# Fitting a helical minibinder to a Prevotella peptidase domain

The chemical problem at this site is to cover a mixed surface, where aromatic and sulfur-containing side chains lie among polar and charged ones, mostly on helices. Burying the greasy groups pays, but any polar group buried with them gives up water and needs a new partner. The target is the peptidase M15A C-terminal domain-containing protein of Prevotella amnii, possibly just one domain of it.

Target sequence: MYIKKVSVSGELIPLVKCYANFIGSIYHMVTGHVMVITSIRDGKHMKGSLHYVGKAFDVRSRDMSDSELTTFLHLVKQECDSRLDIVKESNHIHIEYDPH

The binder is a 63-residue miniprotein that presents two helices to this surface.

Starting sequence: DKKKEKKVKEAVKLFKKFKKKLVKLAKKYSENKSKKYKKEFVEEDLEDLNEDFKEQYKEILNQ

Co-folded model of the target and the binder:
Amino acid sequence: MYIKKVSVSGELIPLVKCYANFIGSIYHMVTGHVMVITSIRDGKHMKGSLHYVGKAFDVRSRDMSDSELTTFLHLVKQECDSRLDIVKESNHIHIEYDPH
Amino acid sequence: DKKKEKKVKEAVKLFKKFKKKLVKLAKKYSENKSKKYKKEFVEEDLEDLNEDFKEQYKEILNQ
Repeated sequence: MYIKKVSVSGELIPLVKCYANFIGSIYHMVTGHVMVITSIRDGKHMKGSLHYVGKAFDVRSRDMSDSELTTFLHLVKQECDSRLDIVKESNHIHIEYDPH
Repeated sequence: DKKKEKKVKEAVKLFKKFKKKLVKLAKKYSENKSKKYKKEFVEEDLEDLNEDFKEQYKEILNQ
């Protein structure tokens, strides 16, 4: 499960919602907190960003300790598949569905 | 139509995979004494996955 910040606009495509709910379950399991999505189609991203087509989302990371963050990233990478690209940025985690 | 059938098959496959994985992870965390993740939280997360699948299925069929 996950929640979205009030400022988030736009929707993830259905397939990516399935990933997001599963990742939110991992987040909940690791931290005891509900995962907060901080961006989907809203905000300013690079031209051609997968955010604009509902294939990427940002996850709040400040609610996690360093050990929780390490565990979360490990489990998401281990339990999801190579279709996801996961990038830890300074204030959030960027997750995108980009199958090759 | 065939496009909808393919999308439904992908959604079903992913849902079944993630449900299995969540059950397995929750058991492992419970056995390793993770006090933050209790049995009732597992049930909530499983219910959310089921509800998400129902909504995803409706969205695909209504395209």

All structures and binding changes here are computed, and none is measured. Each mutant is built on the running best, initially the starting design, and compared with it.

## Mutant 1

Engineered into the running best, Leu25Trp/Tyr29Met/Asp45His is predicted to loosen binding. Originally, binder Leu25 and Tyr29 both lie against target Met29, while binder Asp45 hydrogen bonds to target His28. The mutant docks differently, and none of the replacements keeps a steady contact. With the whole binder displaced, no single mutation can be blamed.

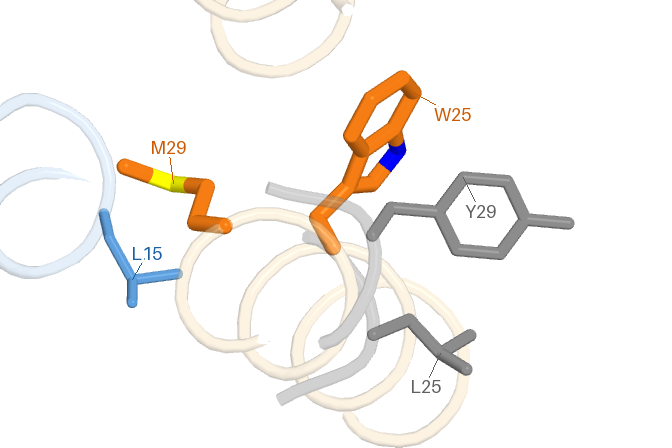
Tyr29Met and Leu25Trp near target Leu15, with the old binder laid onto the new pose; in the close-ups, old side chains are gray, new ones orange and target residues blue. Only one of the repeated predictions is pictured each time, with dashes for its possible hydrogen bonds; only those that persist from model to model count as bonds in the text.

## Mutant 2

When Lys21Ala/Tyr29Ala/Asp52Ser is applied, contact with the target should weaken. Binder Lys21 had formed a salt bridge with target Glu79, and binder Tyr29 had covered target Met29, Val30 and Leu75. Binder Asp52 had hydrogen bonded to target Asn21. No reliable pose emerges, perhaps because shortening all three removes too much of the interface.

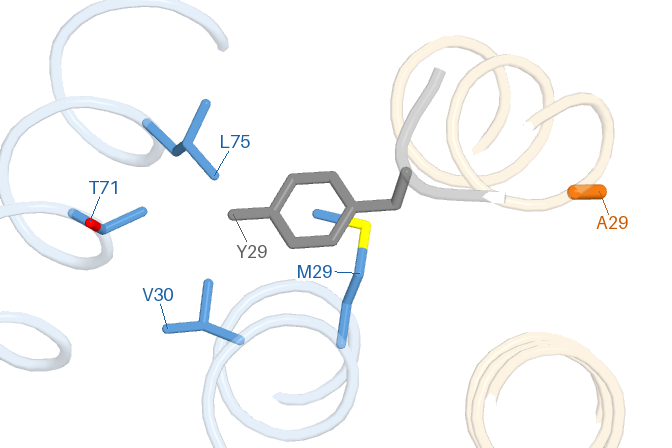
Tyr29Ala laid onto the earlier pose, with target Met29, Val30, Thr71 and Leu75.

## Mutant 3

Lys21Glu/Leu22Ala/Tyr29Trp leaves the design a weaker binder in the model. The pose changes: binder Glu21 and Trp29 find no lasting partners, and position 22, formerly against target Ser25, only grazes target Leu15 and Cys18. Putting an acid where lysine paired with target Glu79 plausibly disfavors the original arrangement.

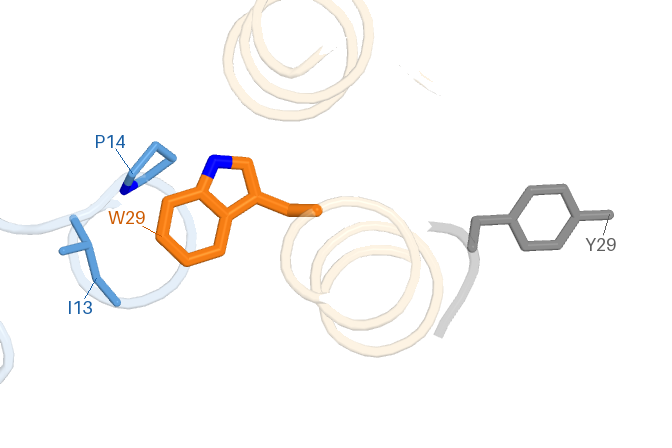
Tyr29Trp near target Ile13 and Pro14, with the old binder laid onto the new pose.

## Mutant 4

The predicted consequence of Leu14Ile/Leu25Glu/Tyr37Ile is weakened binding. Binder Leu14 had rested on target Leu15, Cys18 and Tyr19, and binder Tyr37 on target His28 and Met29. The mutant's placement is uncertain. My suspect is binder Glu25, which would bring a negative charge where leucine touched target Met29 and Glu79.

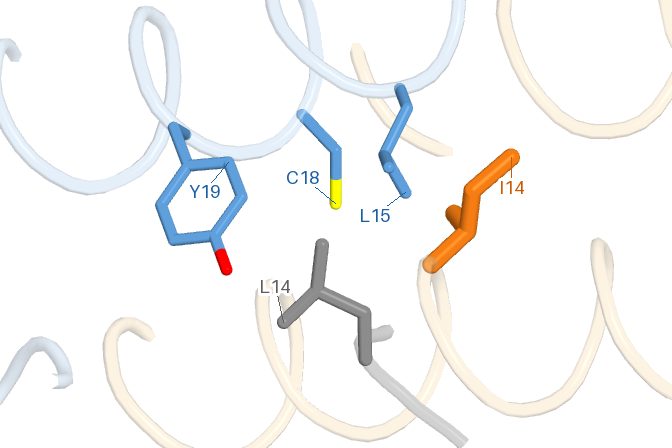
Leu14Ile laid onto the earlier pose, with target Leu15, Cys18 and Tyr19.

## Mutant 5

Introducing Phe18Met/Ala26Met/Tyr37Ile is expected to loosen binding. The ring of binder Phe18 had nestled among target Cys18, Tyr19 and Phe22, and binder Ala26 had just brushed target Met29. Giving up aromatic rings at both 18 and 37 may cost shape complementarity, but there is no trustworthy pose to check this against.

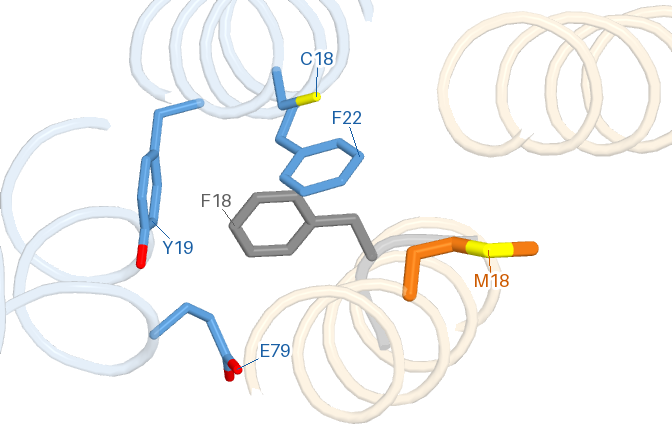
Phe18Met with target Cys18, Tyr19, Phe22 and Glu79.

## Mutant 6

With Lys17Leu/Leu25Phe/Glu44Trp applied, binding should weaken sharply. Leucine cannot replace the salt bridge from binder Lys17 to target Asp81. The new rings must also fit where binder Leu25 met target Met29 and Glu79, and where binder Glu44 met target Met1. Lost charge pairing and crowding are both possible, since the model settles on no convincing complex.

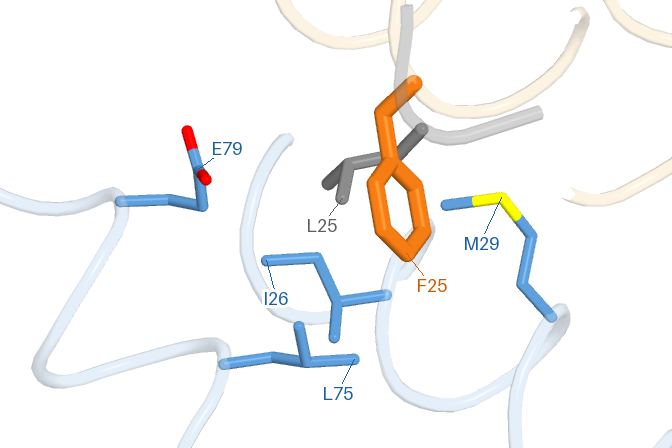
Leu25Phe with target Ile26, Met29, Leu75 and Glu79.

## Mutant 7

Glu44Asp/Asp52Glu/Gln56Asp leaves the design a weaker binder by prediction. These second-helix positions had touched target Met1, Asn21 and Pro14, respectively, and in the altered pose none holds a contact. The changes look mild, but a methylene can spoil a hydrogen bond's geometry, and aspartate offers little to a nonpolar proline ring.

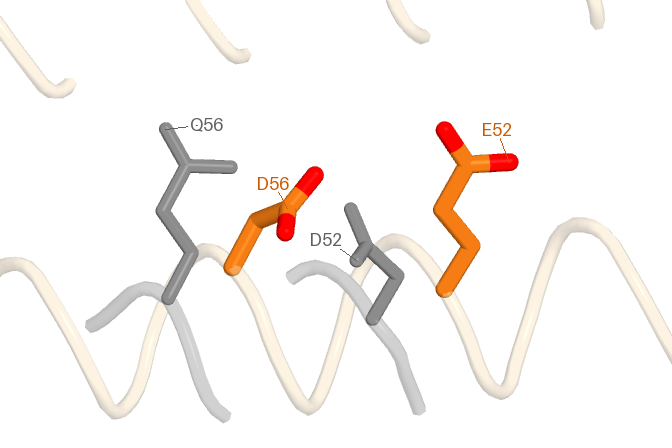
Asp52Glu and Gln56Asp, with the old binder laid onto the new pose and no target residue close enough to draw.

## Mutant 8

The computed consequence of Lys24Arg/Ser30Phe/Gln56Leu is greatly strengthened binding, and this becomes the running best. Binder Gln56 had reached only target Pro14, whereas leucine also covers target Leu15 and Cys18. Binder Phe30 lands on target Met29, where serine made no steady contact, and binder Arg24 has no steady partner here.

Nearby packing rearranges, with binder Leu22 gaining target Met29 and binder Tyr29 losing it. Added nonpolar burial at both ends of the site is the likely explanation, though the credit cannot be divided.

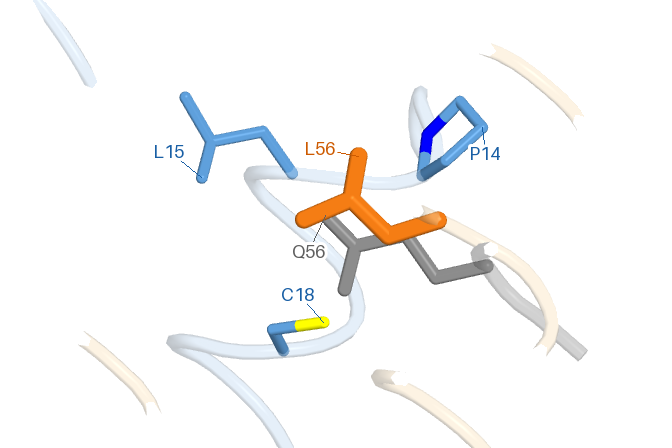
Gln56Leu with target Pro14, Leu15 and Cys18.

## Mutant 9

Engineered into the running best, Ala26Gly/Glu55Gln/Glu59Gly is predicted to preserve binding, and it is not carried forward. Binder position 55 loses its salt bridge to target Lys17, and position 59 leaves target Pro14. Binder Gly26 skims target Met29 as alanine did. The lost contacts may be cheap, or offset by a new hydrogen bond from binder Asp45 to the backbone of target Met1.

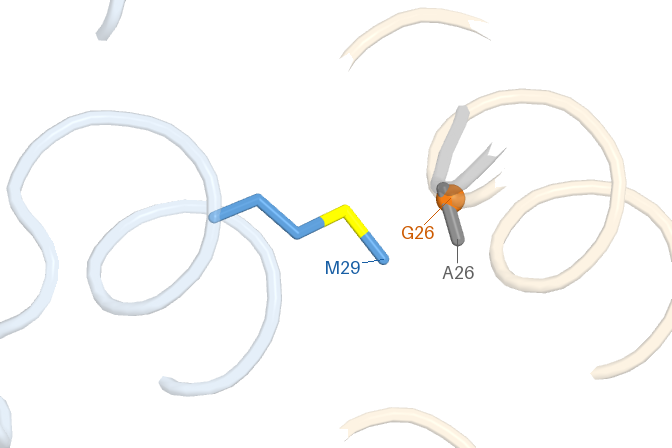
Ala26Gly with target Met29.

## Mutant 10

When Phe18Glu/Ala26Met/Leu49Lys is applied, contact with the target should weaken greatly. Binder Phe18 and Leu49 had converged on target Phe22 from opposite helices, with the former also touching target Tyr19. No dependable pose remains. Charged groups at these positions would probably be costly to strip of water against an aromatic surface.

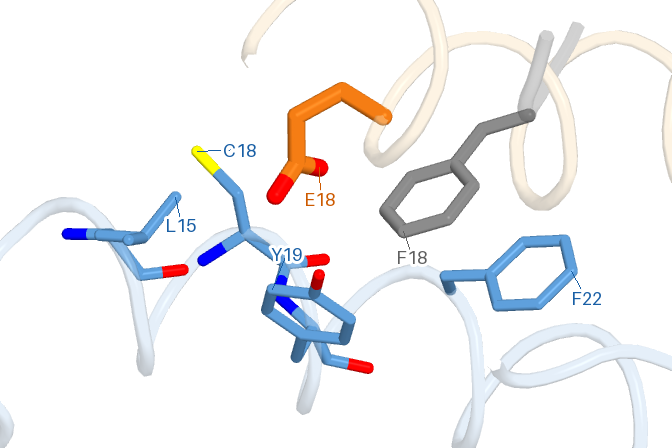
Phe18Glu laid onto the earlier pose, with target Leu15, Cys18, Tyr19 and Phe22.

## Mutant 11

Leu14Ala/Lys21Glu/Glu59Gln leaves the design a much weaker binder in the model, with no well-defined placement. Binder Leu14, which lay against target Tyr19, is cut short, and binder Glu59, beside target Pro14, loses its charge. As in mutant 3, the acid at binder position 21 could turn attraction to target Glu79 into repulsion.

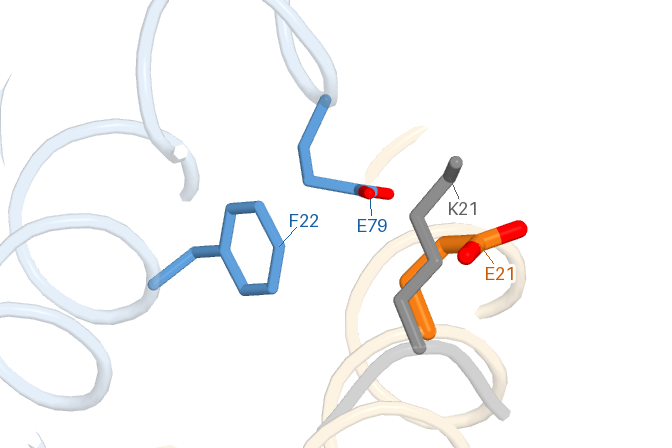
Lys21Glu with target Phe22 and Glu79.

## Mutant 12

The expected consequence of Phe30Tyr/Asp52Tyr/Phe53Thr is severely weakened binding. Binder Tyr30 still lies on target Met29. Binder Tyr52 reaches target Tyr2 and Lys17 but gives up aspartate's hydrogen bond to target Asn21, and binder Thr53 scarcely reaches target Cys18, which phenylalanine had covered. The new contacts apparently cannot pay for these losses.

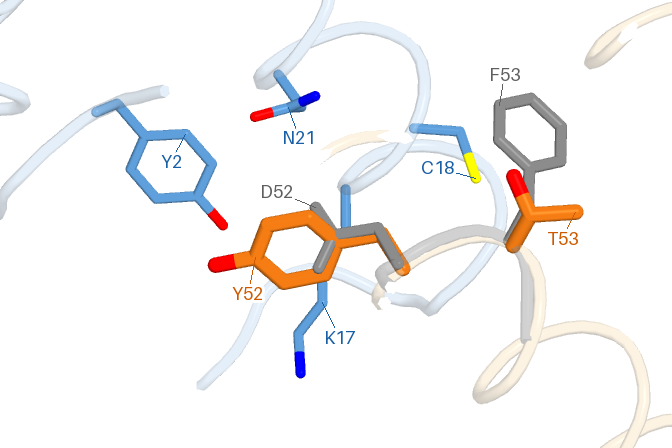
Asp52Tyr and Phe53Thr with target Tyr2, Lys17, Cys18 and Asn21.

## Mutant 13

Introducing Phe18His/Lys21Met/Phe30Leu is predicted to loosen binding greatly. Binder His18 retains target Phe22 but loses target Tyr19, while binder Leu30 stays on target Met29. Binder Met21 touches target Phe22 and Glu79 just as lysine did, yet cannot form the salt bridge. Similar packing with different chemistry seems not to be enough.

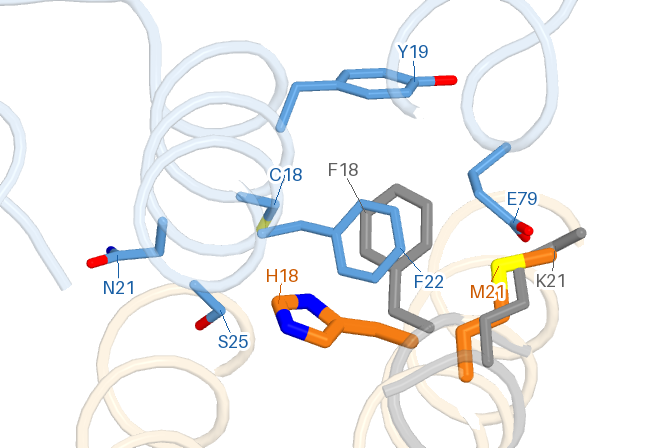
Phe18His and Lys21Met with target Cys18, Tyr19, Asn21, Phe22, Ser25 and Glu79.

## Mutant 14

When Glu44Leu/Asp45His/Leu61Lys is applied, binding should strengthen, and this mutant becomes the running best. Binder Leu44 settles against target Met1, which glutamate had come to touch only lightly. Binder His45 keeps aspartate's hydrogen bond to target Ser25 and packs against target His28 in place of hydrogen bonding to it. Binder Lys61 stays clear of the target.

Better cover of Met1 and His28 may outweigh the packing that binder Leu22 loses. Asp45His was also in mutant 1, a reminder that a combination's result need not describe each member.

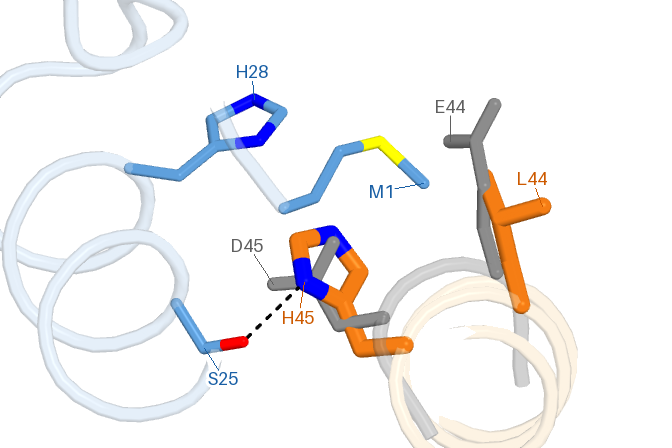
Asp45His and Glu44Leu with target Met1, Ser25 and His28.

## Mutant 15

Ala26Thr/Asp48Ala/Asp52Ser leaves the design a stronger binder by prediction, and all three mutations are carried forward. Binder Ala48 gives up a side-chain hydrogen bond to target Asn21 but keeps the backbone one and its contact with target Met1. Binder Ser52 preserves its own hydrogen bond to Asn21 and fits against target Lys17 and Cys18. Binder Thr26 remains marginal to target Met29.

I infer that removing two carboxylates makes this patch cheaper to bury while Asn21 still has partners. Mutant 2 also carried Ser52, but alongside two large truncations.

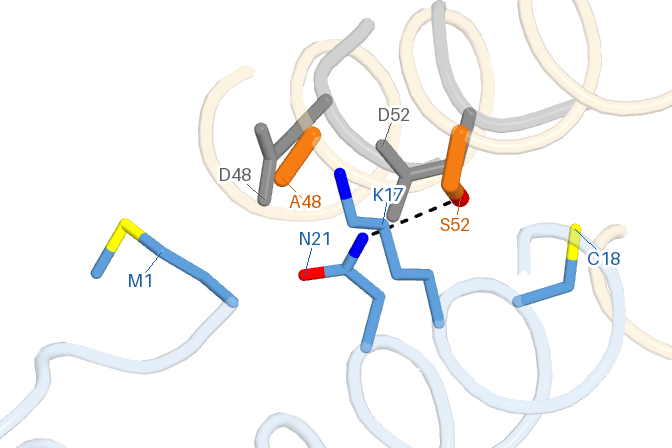
Asp52Ser and Asp48Ala with target Met1, Lys17, Cys18 and Asn21.

## Mutant 16

The modelled consequence of Phe18Arg/Lys21Glu/Leu56Val is greatly weakened binding. Binder Arg18 gains a hydrogen bond to the backbone of target Glu79 but abandons target Tyr19. Binder Glu21 now sits close to the like charge of Glu79, making the suspected repulsion visible. The shorter binder Val56 no longer reaches target Cys18, so each mutation has a plausible cost.

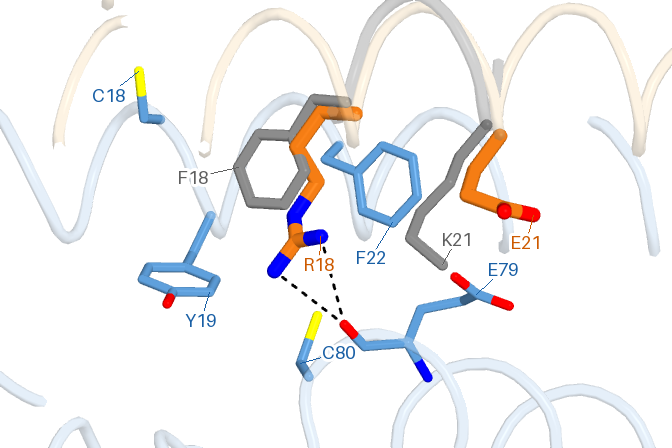
Phe18Arg and Lys21Glu with target Cys18, Tyr19, Phe22, Glu79 and Cys80.

## Mutant 17

Engineered into the running best, Tyr29Trp/Phe41Leu/His45Leu is expected to loosen binding. Binder Trp29 spreads onto target Val30, Thr71 and Leu75 and hydrogen bonds to the backbone of target Met29. However, binder Leu41 loses Met29 and hardly meets target His28, while binder Leu45 cannot make the hydrogen bonds that histidine by now offers to target Ser25 and His28. The losses around His28 seem to dominate.

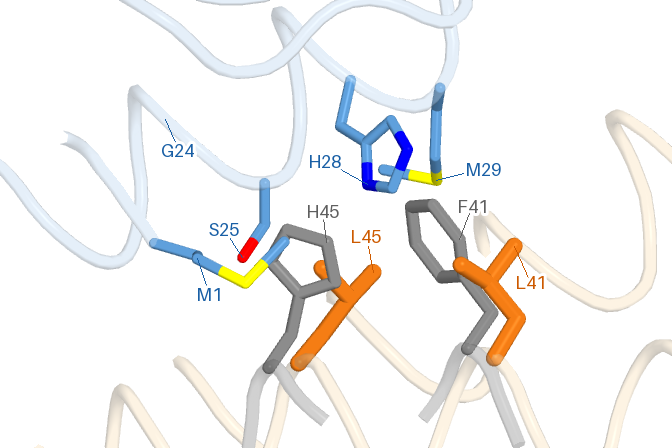
His45Leu and Phe41Leu with target Met1, Gly24, Ser25, His28 and Met29.

## Mutant 18

With Leu25Ile/His45Lys/Ser52Asp applied, contact with the target should weaken. Binder Ile25 keeps leucine's partners. Binder Lys45 hydrogen bonds to target His28, but loses the bond to target Ser25 and the packing on target Met1. Restoring binder Asp52 retains the bond to target Asn21, while binder Glu55 loses its salt bridge to target Lys17. The changes at either 45 or 52 could account for the decline.

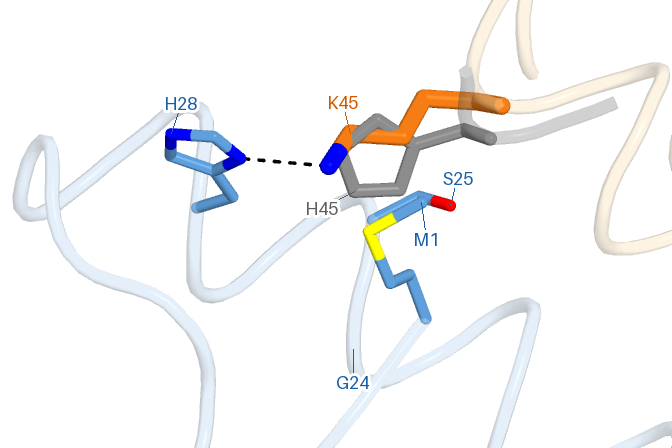
His45Lys with target Met1, Gly24, Ser25 and His28.

## Mutant 19

His45Gln/Ser52Phe/Glu55Met leaves the design a far weaker binder in the model. Binder Gln45 keeps the hydrogen bonds to target Ser25 and His28 but no longer packs against His28 or target Met1. Binder Phe52, like the earlier tyrosine, reaches target Tyr2 and forfeits the bond to target Asn21. Binder Met55 loses target Pro14 and Lys17. Since mutant 9 tolerated losing the salt bridge at 55, I suspect the other two positions more.

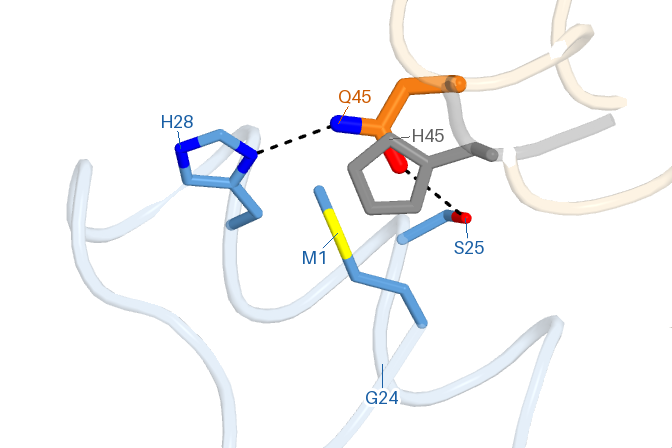
His45Gln with target Met1, Gly24, Ser25 and His28.

## What this target wants from a binder

The overall best is mutant 15, which accumulates Lys24Arg/Ala26Thr/Ser30Phe/Glu44Leu/Asp45His/Asp48Ala/Asp52Ser/Gln56Leu/Leu61Lys. Its interface is confidently modelled, and it is predicted to bind far more strongly than the starting design.

Final sequence: DKKKEKKVKEAVKLFKKFKKKLVRLTKKYFENKSKKYKKEFVELHLEALNESFKELYKEIKNQ

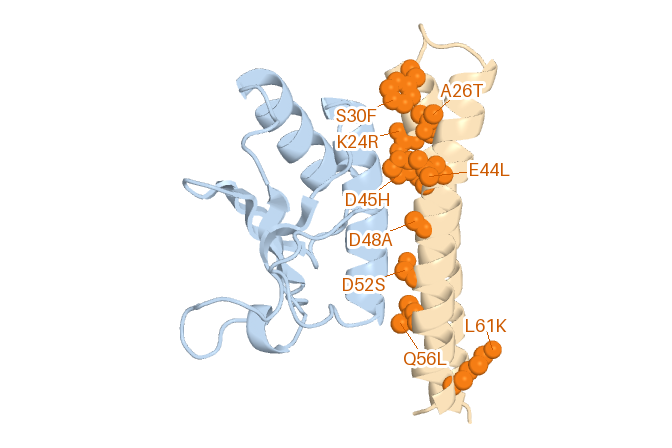
The final complex, with the target pale blue, the binder pale orange and side chains that differ from the start as orange spheres.

Because the mutations came in groups, these preferences are inferences. On the binder's first helix, the predictions favor nonpolar Leu14 and Phe18 against target Tyr19, with Phe18 also on target Phe22. They favor binder Leu25, Tyr29 and Phe30 around target Met29. Target Glu79 calls for positive charge, supplied by binder Lys21 and, in the final model, Arg24.

On the second helix, they favor hydrophobic side chains long enough to reach: binder Phe41 on target His28 and Met29, binder Leu44 on target Met1, binder Leu49 on target Phe22, and binder Phe53 and Leu56 at target Cys18, with the leucine extending to Pro14 and Leu15. Between these, histidine at binder position 45 both packs and hydrogen bonds at target Ser25 and His28, and small, uncharged binder Ala48 and Ser52 satisfy target Asn21.

The predictions argue against acids facing target Glu79, polar or charged replacements for binder Phe18 and Leu49, bulky rings at binder position 52, and trimming the side chains that cover the target's nonpolar patches.